Side-chain edits in a minibinder against a PIN family toxin

The surface this binder covers is mostly helical, with patches of nonpolar side chains bordered by charged residues and a few loops. It belongs to a putative PIN family toxin component of a toxin-antitoxin system from Sphingomonadales.

Target sequence: MYVLDTNILVAALWSRSGASYRIIQSALQGELHYAVSVALVLEYEAVLNRAAMREASWASKVELDQVLDALVGRARRIMPIRTKLRPTLSDPADDMVLECAVQAGADAIVTMNVRDFLPARELYRVDVIKPGELFLRLEGGETK

Starting design, a minibinder of 63 residues: NSSANGLSGFIPDDPTVRALFRRIRSLFREAFSAGPEDAERVEREIEYGFGELERYEAWLRRQ

This is the structural model for those sequences.
Amino acid sequence: MYVLDTNILVAALWSRSGASYRIIQSALQGELHYAVSVALVLEYEAVLNRAAMREASWASKVELDQVLDALVGRARRIMPIRTKLRPTLSDPADDMVLECAVQAGADAIVTMNVRDFLPARELYRVDVIKPGELFLRLEGGETK
Amino acid sequence: NSSANGLSGFIPDDPTVRALFRRIRSLFREAFSAGPEDAERVEREIEYGFGELERYEAWLRRQ
């Protein structure tokens, strides 16, 4: 079980050639178990609606909405969030990712910026990995 | 080969599907703003909405 930081979704919709794109593709194919919360879904929506996202993305506005909808529809939806964290991280948006991960019992948070979540590893024992690391786990399977 | 464009291809391009998702997102906003007792009711409405969507998508596949 994983929780995807918002920058994974942004990176996937910015470029088709990276690990983030392949992770979102795996999520939409049902090959990744991931969780969302009400607050996290709204944050995903907010970042995808930014003008910079619409200008830089390979996806149209309609396609951005469709990807978000499919991503949420296939997620483990954690409702309600009862985990209440004090400000732990520098950015309140990162705290909502952490709250979802703690309550979901996630194995890891997947983020482009592991440094942003380092206090969470120490305080809440939630692993924090980059998308390339997750991609290797998904490709590796049981075959050697 | 065309799986490179596959992100948007996992949702039927159907006006009713899009309308159901718009309603579900509105329910997410309502749940976020609600008090504890109302939040639980709205969260059940969200899951009903996803159930309705699943049934509609199943109907589409049979057409």
């Amino acid at each position: 079980m994983y929780v995807l930081d918002t920058n994974i979704l942004v990176a996937a919709l910015w470029s088709r050639s990276g690990a983030s794109y392949r992770i979102i593709q795996s999520a939409l194919q049902g090959e990744l178990h991931y969780a969302v919360s009400v607050a996290l879904v709204l944050e995903y929506e907010a970042v995808l609606n930014r003008a910079a996202m619409r200008e830089a993305s390979w996806a149209s506005k309609v396609e951005l909405d469709q990807v978000l909808d499919a991503l949420v529809g296939r997620a483990r939806r954690i409702m309600p969030i009862r985990t209440k964290l004090r400000p732990t991280l520098s950015d309140p948006a990162d705290d909502m990712v952490l709250e979802c991960a703690v309550q979901a019992g996630a194995d890891a948070i997947v983020t482009m910026n592991v440094r942003d979540f380092l206090p969470a590893r120490e305080l809440y024992r939630v692993d924090v990995i980059k998308p390339g690391e997750l991609f290797l786990r998904l490709e590796g399977g049981e075959t050697k | 080969n065309s799986s490179a464009n596959g992100l948007s291809g996992f949702i039927p391009d159907d006006p009713t599907v899009r309308a159901l998702f718009r309603r579900i997102r509105s329910l997410f906003r309502e749940a976020f703003s609600a008090g504890p007792e109302d939040a639980e009711r709205v969260e059940r409405e969200i899951e009903y909405g996803f159930g309705e969507l699943e049934r509609y998508e199943a109907w589409l596949r049979r057409q």

Every structure and outcome here is a computed prediction, and none has been tested in the laboratory.

In the binder's first helix, Leu7 lies against the target's Tyr21, Gln25, Leu28, Trp58 and Val67, with Phe10 alongside. In its second helix, Phe21 rests on the target's Asp69, Arg25 and Arg29 pair with acidic target residues, and Phe28 and Phe32 cover a nonpolar patch around the target's Val38. Its third helix sets Ile46 and Glu47 against the target's Met79, and Phe50 against the target's Val72, Gly73 and Arg77. Each variant is made from the best design so far and compared with it.

The first variant, Ala4→Trp, ranks about level with the starting design. Alanine in the first helix only grazes the target's Arg16, whereas the large indole reaches the target's Ala12, Leu13, Leu48, Leu64 and Val67. The binder's Leu7 meanwhile loses the target's Trp58, which may offset the added packing. The edit is not kept.

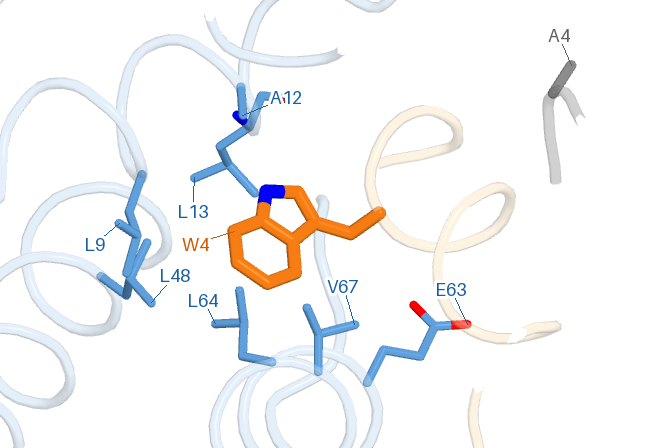
Ala4→Trp, with the old binder overlaid on the new pose, the old side chain gray, the new one orange, and target residues including Ala12, Leu13 and Leu64 blue. These views use one predicted model apiece and draw its polar contacts as dashes; the description keeps to bonds found in a majority of the models.

Asp13→Glu also leaves the ranking essentially unchanged. This residue sits in the loop after the first helix and brushes the target's Gln66. Glutamate carries the same charge one methylene farther out but makes no firmer contact, and Asp13 stays.

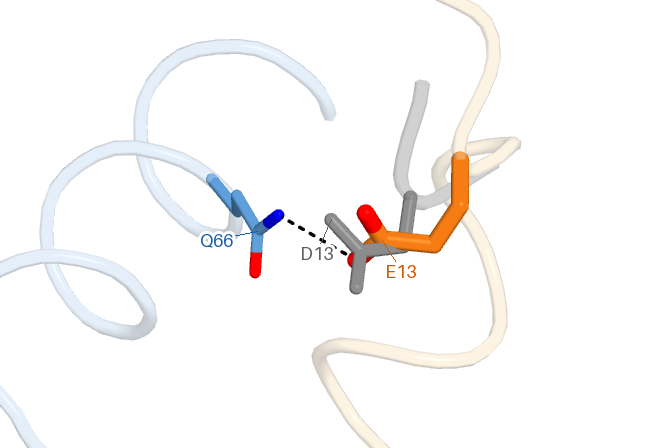
Asp13→Glu beside the target's Gln66.

With Ser3→Thr/Phe28→Leu/Ile46→Leu, the design is about as likely to bind, by the model. Leucine at 28 keeps the target's Val38 and Val41 but no longer reaches its Val72. Leucine at 46 still meets the target's Met79, and the threonine only skims the surface. The binder's Glu47 loses its salt bridge to the target's Arg77. These substitutions seem tolerated as a set, but none is carried forward.

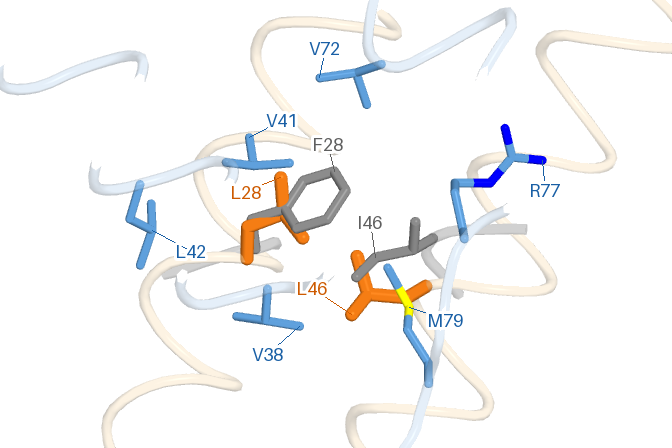
Phe28→Leu and Ile46→Leu with target residues including Val38, Val41, Val72 and Met79.

Phe21→Lys/Arg25→His/Phe28→Trp ranks far lower. All three edits fall in the second helix, where Phe21 lay on the target's Asp69, Arg25 paired with its Glu45, Asp65 and Asp69, and Phe28 fitted among its valines. The variant cannot be placed reliably on the target, so its contacts are unknown. Lost packing, lost charge pairing and crowding by tryptophan are all plausible, and they cannot be separated here.

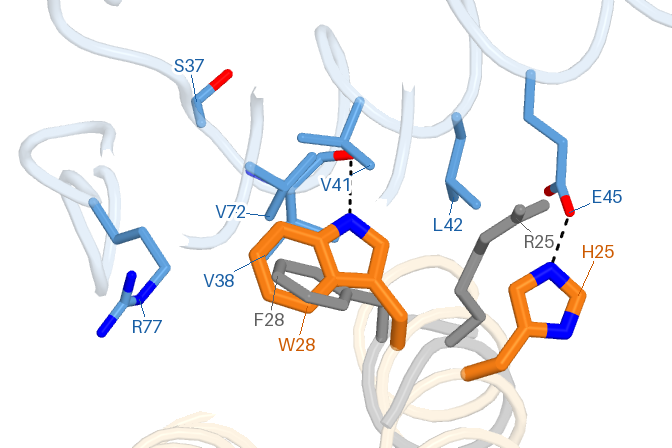
Phe28→Trp and Arg25→His with target residues including Val38, Val41, Glu45 and Val72.

Gly6→Tyr/Phe10→Ile/Glu47→Leu makes little difference to the ranking. The tyrosine settles on the target's Tyr21, the isoleucine keeps its Leu28 but drops its Gln29, and the leucine keeps its Met79 but cannot form a salt bridge with its Arg77. The binder shifts, and its Leu7 leaves the target's Tyr21, Gln25 and Leu28. Gains and losses appear to balance, and the starting design remains the best so far.

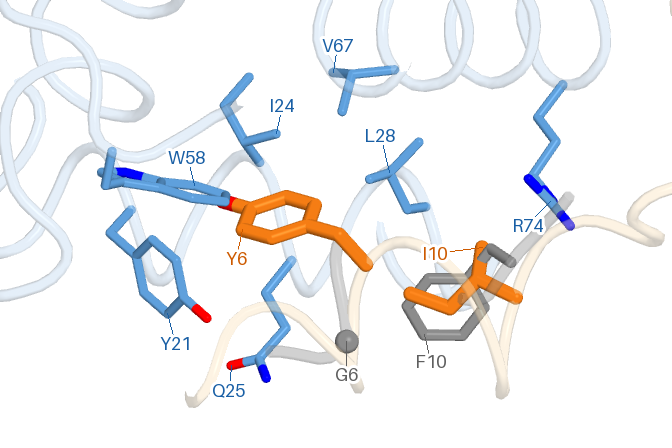
Phe10→Ile and Gly6→Tyr with target residues including Tyr21, Leu28 and Arg74.

Phe21→Leu/Phe28→Leu/Phe32→Leu is less likely to bind, by the model. The three rings covered the target's Asp69 and its nonpolar patch of Val38, Ala39, Val41, Leu42 and Val72. Leucine is hydrophobic too but offers less surface, and no dependable pose emerges. Since leucine at 28 was tolerated in another combination, the cost may lie at 21 or 32, or in shrinking all three together.

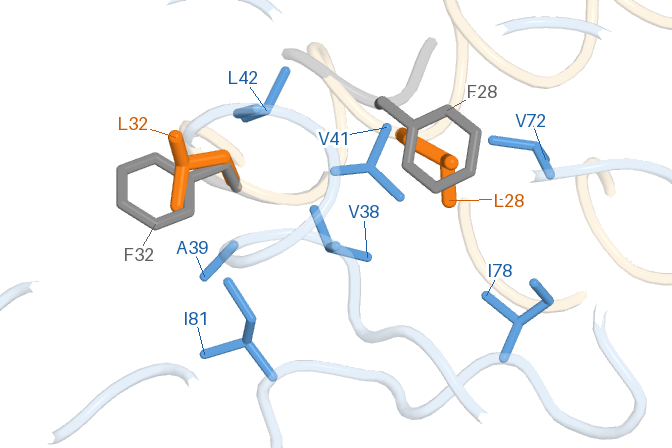
Phe28→Leu and Phe32→Leu with target residues including Val38, Ala39, Val41 and Leu42.

Phe10→Leu alone ranks on a par with the starting design. Like the ring it replaces, leucine lies against the target's Leu28 and Gln29, and the backbone hydrogen bond to the target's Arg74 survives. This first-helix position apparently does not need an aromatic side chain, though Phe10 is retained.

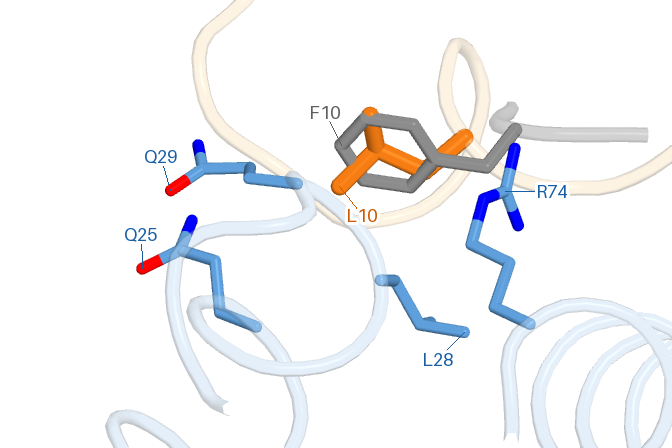
Phe10→Leu among the target's Gln25, Leu28, Gln29 and Arg74.

Ser8→Lys does not appreciably move the ranking. Serine in the first helix is in marginal contact with the target's Glu63. A lysine could in principle pair with that carboxylate, but it finds no lasting partner and is not adopted. Placing an opposite charge nearby does not ensure a salt bridge.

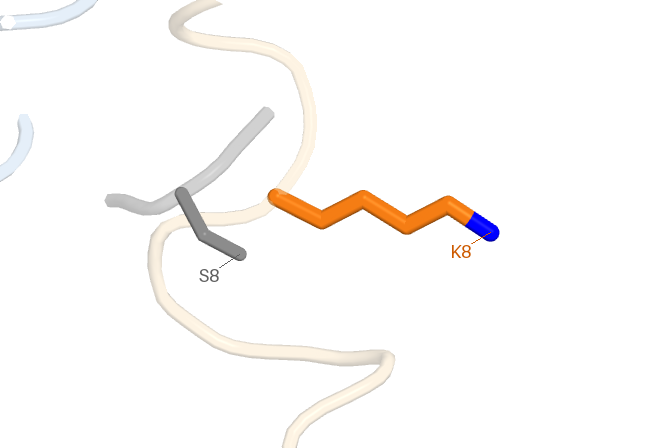
Ser8→Lys, with the old binder overlaid on the new pose and no target residue near enough to draw.

After Gly6→Ile, the design is no more or less likely to bind, by the model. Glycine hardly meets the target, while isoleucine contacts the target's Tyr21, Ile24, Gln25, Leu28, Trp58 and Val67. That is largely the site held by the binder's Leu7, which moves toward the target's Glu63 and Gln66. One aliphatic residue seems simply to displace another, and Gly6 stays.

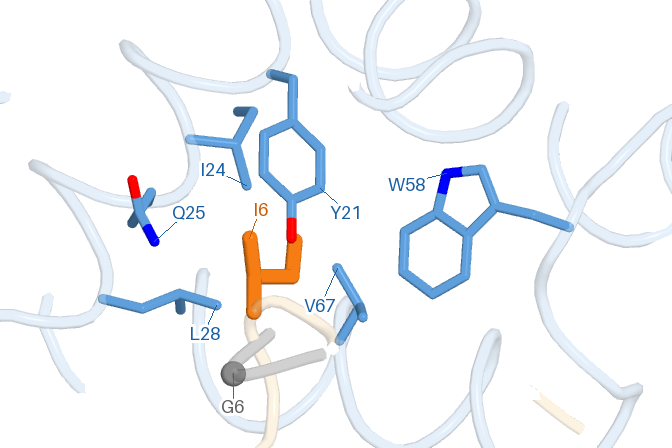
Gly6→Ile among the target's Tyr21, Ile24, Gln25, Leu28, Trp58 and Val67.

Leu7→Ile/Arg29→Asp/Phe32→Tyr ranks lower. Its pose is too uncertain to read, so only the old contacts offer clues. Aspartate puts a negative charge where arginine paired with the target's Glu45, tyrosine brings a hydroxyl to the nonpolar patch at the target's Val38, and isoleucine changes the branching of a well-packed side chain. Any of these could contribute.

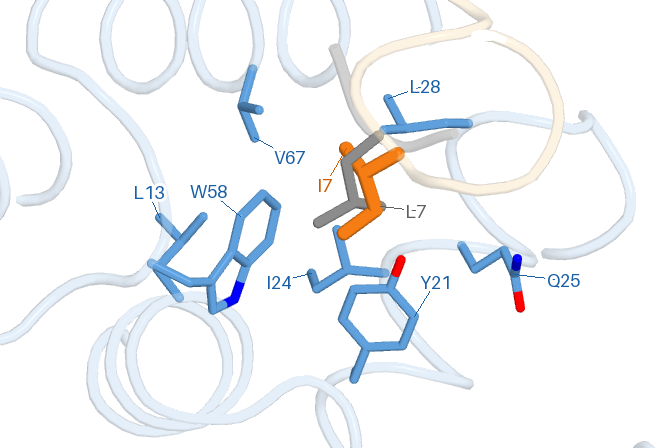
Leu7→Ile with target residues including Tyr21, Gln25, Leu28, Trp58 and Val67.

Asp13→Asn holds about the same rank. The neutral amide forms a hydrogen bond to the target's Gln66, which aspartate only brushed, and the backbone of the binder's Pro12 bonds to it too. Such bonds may gain little because water can satisfy the same groups. The starting design is still the best so far.

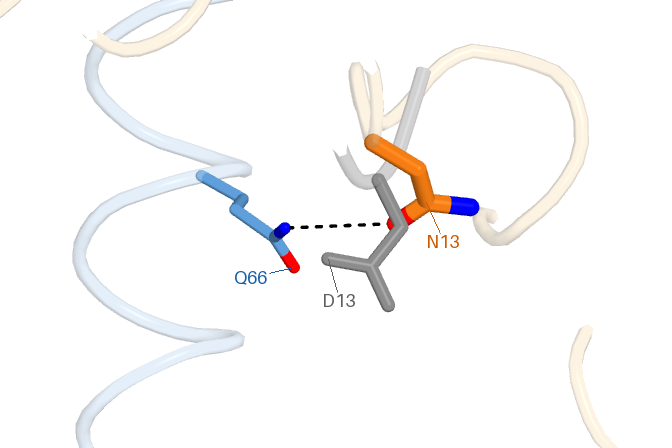
Asp13→Asn beside the target's Gln66.

Phe50→Tyr is far more likely to bind, by the model. The third-helix ring still lies on the target's Gly73 and Arg77, and the added hydroxyl now forms a hydrogen bond to the backbone of the target's Val72. A backbone group in a helix is a relatively fixed partner, so this bond plausibly anchors the ring without sacrificing its packing. Farther away, the binder's Ser8 gains hydrogen bonds to the target's Glu63. This variant becomes the best design so far.

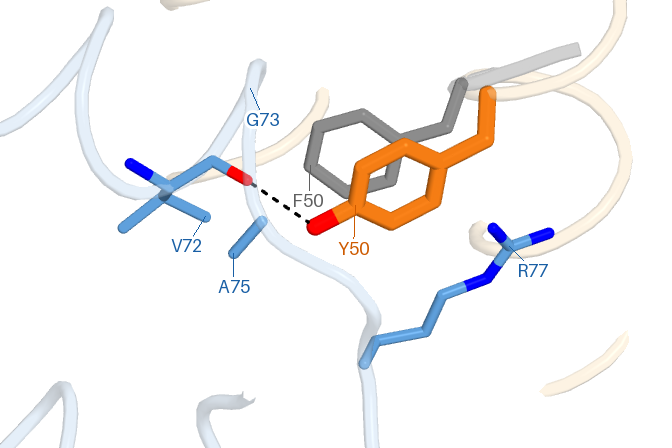
Phe50→Tyr near the target's Val72, Gly73, Ala75 and Arg77, with the old binder overlaid on the new pose.

Against that design, Asn5→Tyr/Arg29→Lys/Tyr50→Phe ranks far lower. Position 5 trades a backbone hydrogen bond with the target's Arg16 for contact with its Glu63, and lysine preserves the salt bridge to its Glu45. Phenylalanine cannot make the hydrogen bond to the target's Val72, and the binder shifts. Given the effect of the single edit at 50, the missing hydroxyl is the likeliest cause, although the other edits may contribute.

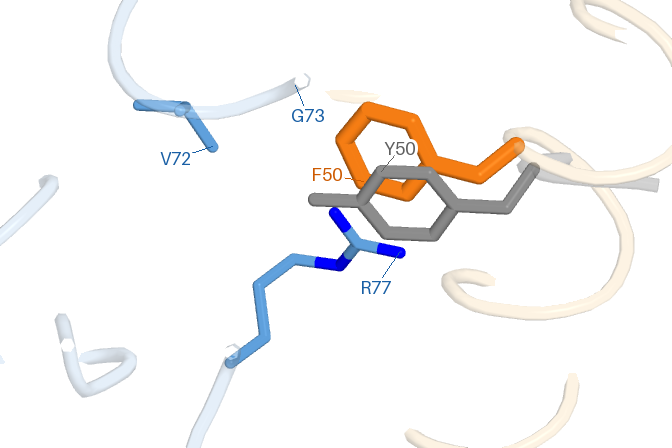
Tyr50→Phe near the target's Val72, Gly73 and Arg77, with the old binder overlaid on the new pose.

Ser2→Pro ranks alongside the best design so far. Neither residue makes a sustained target contact, and proline is usually easy to accommodate at the start of a helix. The binder's Ser8 loses its side-chain hydrogen bond to the target's Glu63 at no evident cost. The variant is set aside.

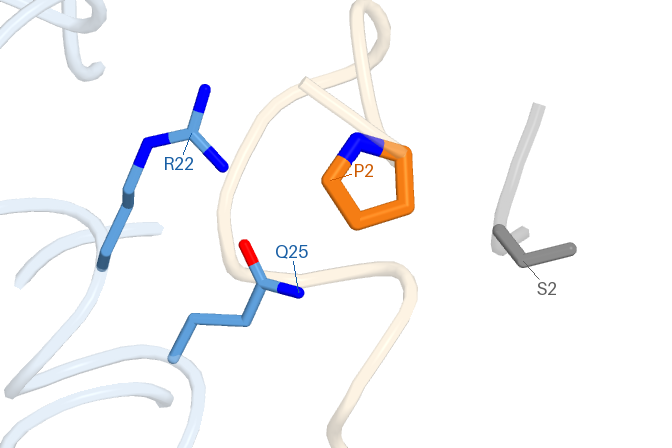
Ser2→Pro and the target's Arg22 and Gln25, with the old binder overlaid on the new pose.

Leu7→Ala/Arg22→Tyr/Ile24→Phe makes the design less likely to bind, by the model. Alanine touches the target's Trp58 and Glu63 but gives up its Tyr21, Ile24, Gln25, Leu28 and Val67, some of which the binder's Phe10 takes over. In the second helix, position 22 stays peripheral and the new phenylalanine meets the target's Gly73. The binder's Ser8 also parts from the target's Glu63. Losing leucine's bulk is a reasonable explanation, though it is not tested alone.

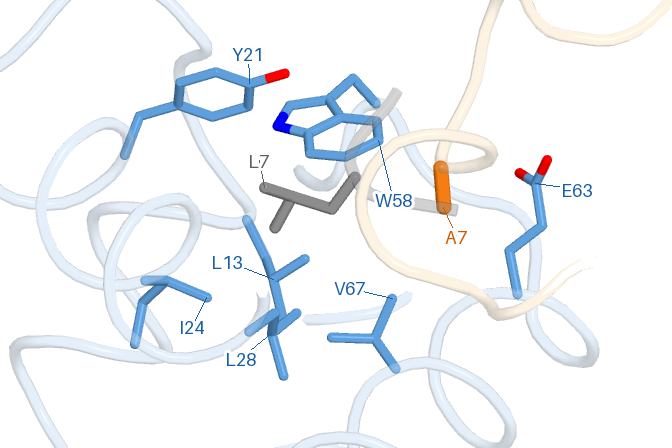
Leu7→Ala with target residues including Tyr21, Leu28, Trp58, Glu63 and Val67.

With Arg18→Lys, the ranking stays much as it was. Both side chains are long and positive, and both only graze the target's Gln66 from the second helix. Little changes at the interface, and Arg18 remains.

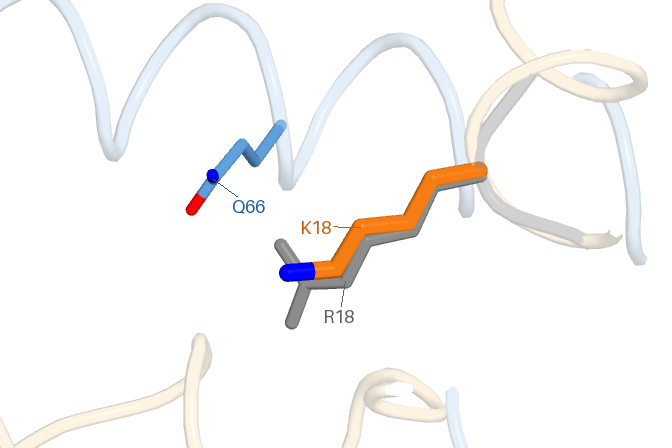
Arg18→Lys beside the target's Gln66.

Asn5→Ala/Phe10→Leu/Leu53→His ranks lower. Position 5 loses its backbone hydrogen bond to the target's Arg16, and the more polar histidine in the third helix scarcely reaches the target's Gly73, where leucine had rested. Leucine at 10 keeps the target's Gln25 and Gln29 and adds its Leu28. Because Phe10→Leu was neutral in the starting design, suspicion falls on the other two edits.

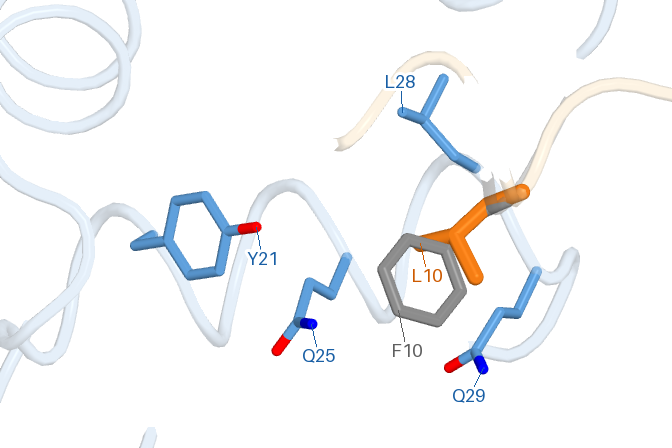
Phe10→Leu among the target's Tyr21, Gln25, Leu28 and Gln29.

Ser2→Pro/Ser8→Ala/Arg25→Asn is more likely to bind, by the model. Proline again has no stable contact, and alanine gives up serine's hydrogen bonds to the target's Glu63. Asparagine exchanges arginine's salt bridges with the target's Glu45, Asp65 and Asp69 for a hydrogen bond and packing with Asp69 alone. These changes are mostly losses and do not explain the gain. Alanine may help by favoring the helix, but no edit can be credited separately. All three are carried into the new best design so far.

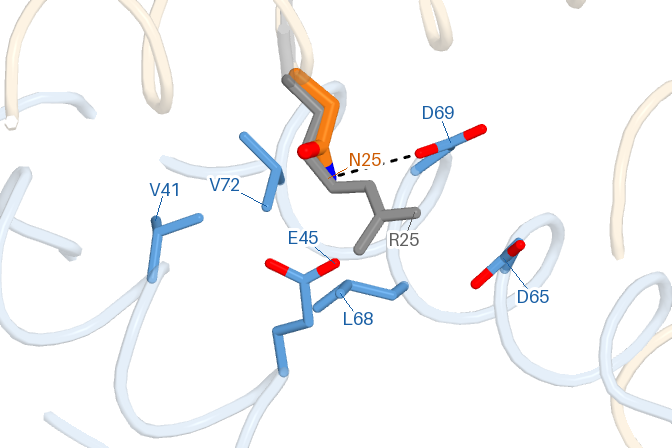
Arg25→Asn with target residues including Glu45, Asp65 and Asp69.

Phe10→Arg ranks lower. Arginine stays against the target's Gln25 but loses its Gln29. Leucine alone and isoleucine in combination were tolerated here in the starting design, which suggests that a nonpolar side chain suits this site better than a flexible, charged one. Phe10 is kept.

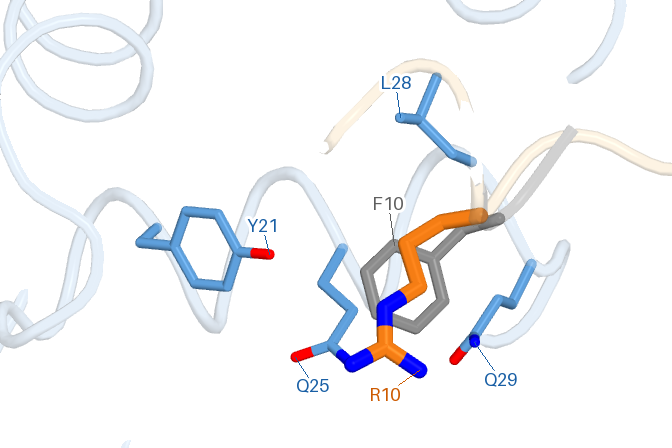
Phe10→Arg among the target's Tyr21, Gln25, Leu28 and Gln29.

The best design overall carries Ser2→Pro/Ser8→Ala/Arg25→Asn/Phe50→Tyr. It ranks far higher than the start, and its interface is predicted with confidence.

Final sequence: NPSANGLAGFIPDDPTVRALFRRINSLFREAFSAGPEDAERVEREIEYGYGELERYEAWLRRQ

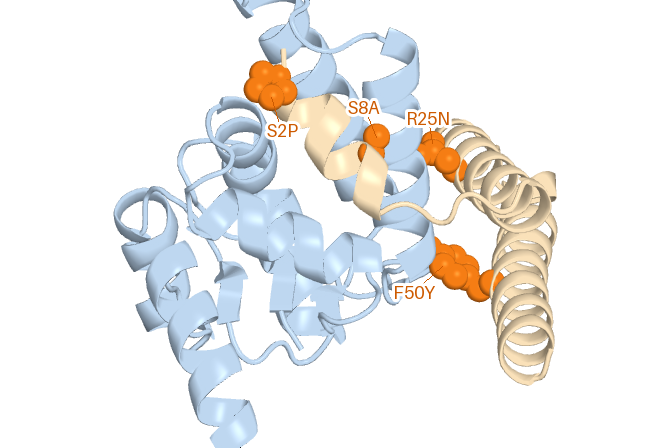
The whole final complex, with the target pale blue, the binder pale orange and the side chains that differ from the start as orange spheres.

The predictions most clearly favor tyrosine at binder position 50, with its ring on the target's Gly73 and Arg77 and its hydroxyl bonded to the backbone of the target's Val72. They also favor large nonpolar side chains along the second helix, where Phe21 covers the surface around the target's Asp69, and Phe28 and Phe32 cover the patch around its Val38. The first helix appears to need aliphatic bulk at 7 and a nonpolar residue at 10. Among the polar contacts, arginine or lysine at 29 can pair with the target's Glu45, and asparagine at 25 can serve opposite its Asp69. Much of the evidence beyond positions 10 and 50 comes from combined edits and is less certain.

The predictions disfavor arginine at 10, along with combinations that remove the Tyr50 hydroxyl, replace several second-helix rings, shorten Leu7, reverse the charge at 29 or put histidine in place of Leu53. Extra bulk at 4 or 6 and a new hydrogen bond from 13 bring no clear predicted benefit. The favored binder keeps the target's nonpolar patches covered and adds a well-placed hydrogen bond from a side chain that is already packed against it.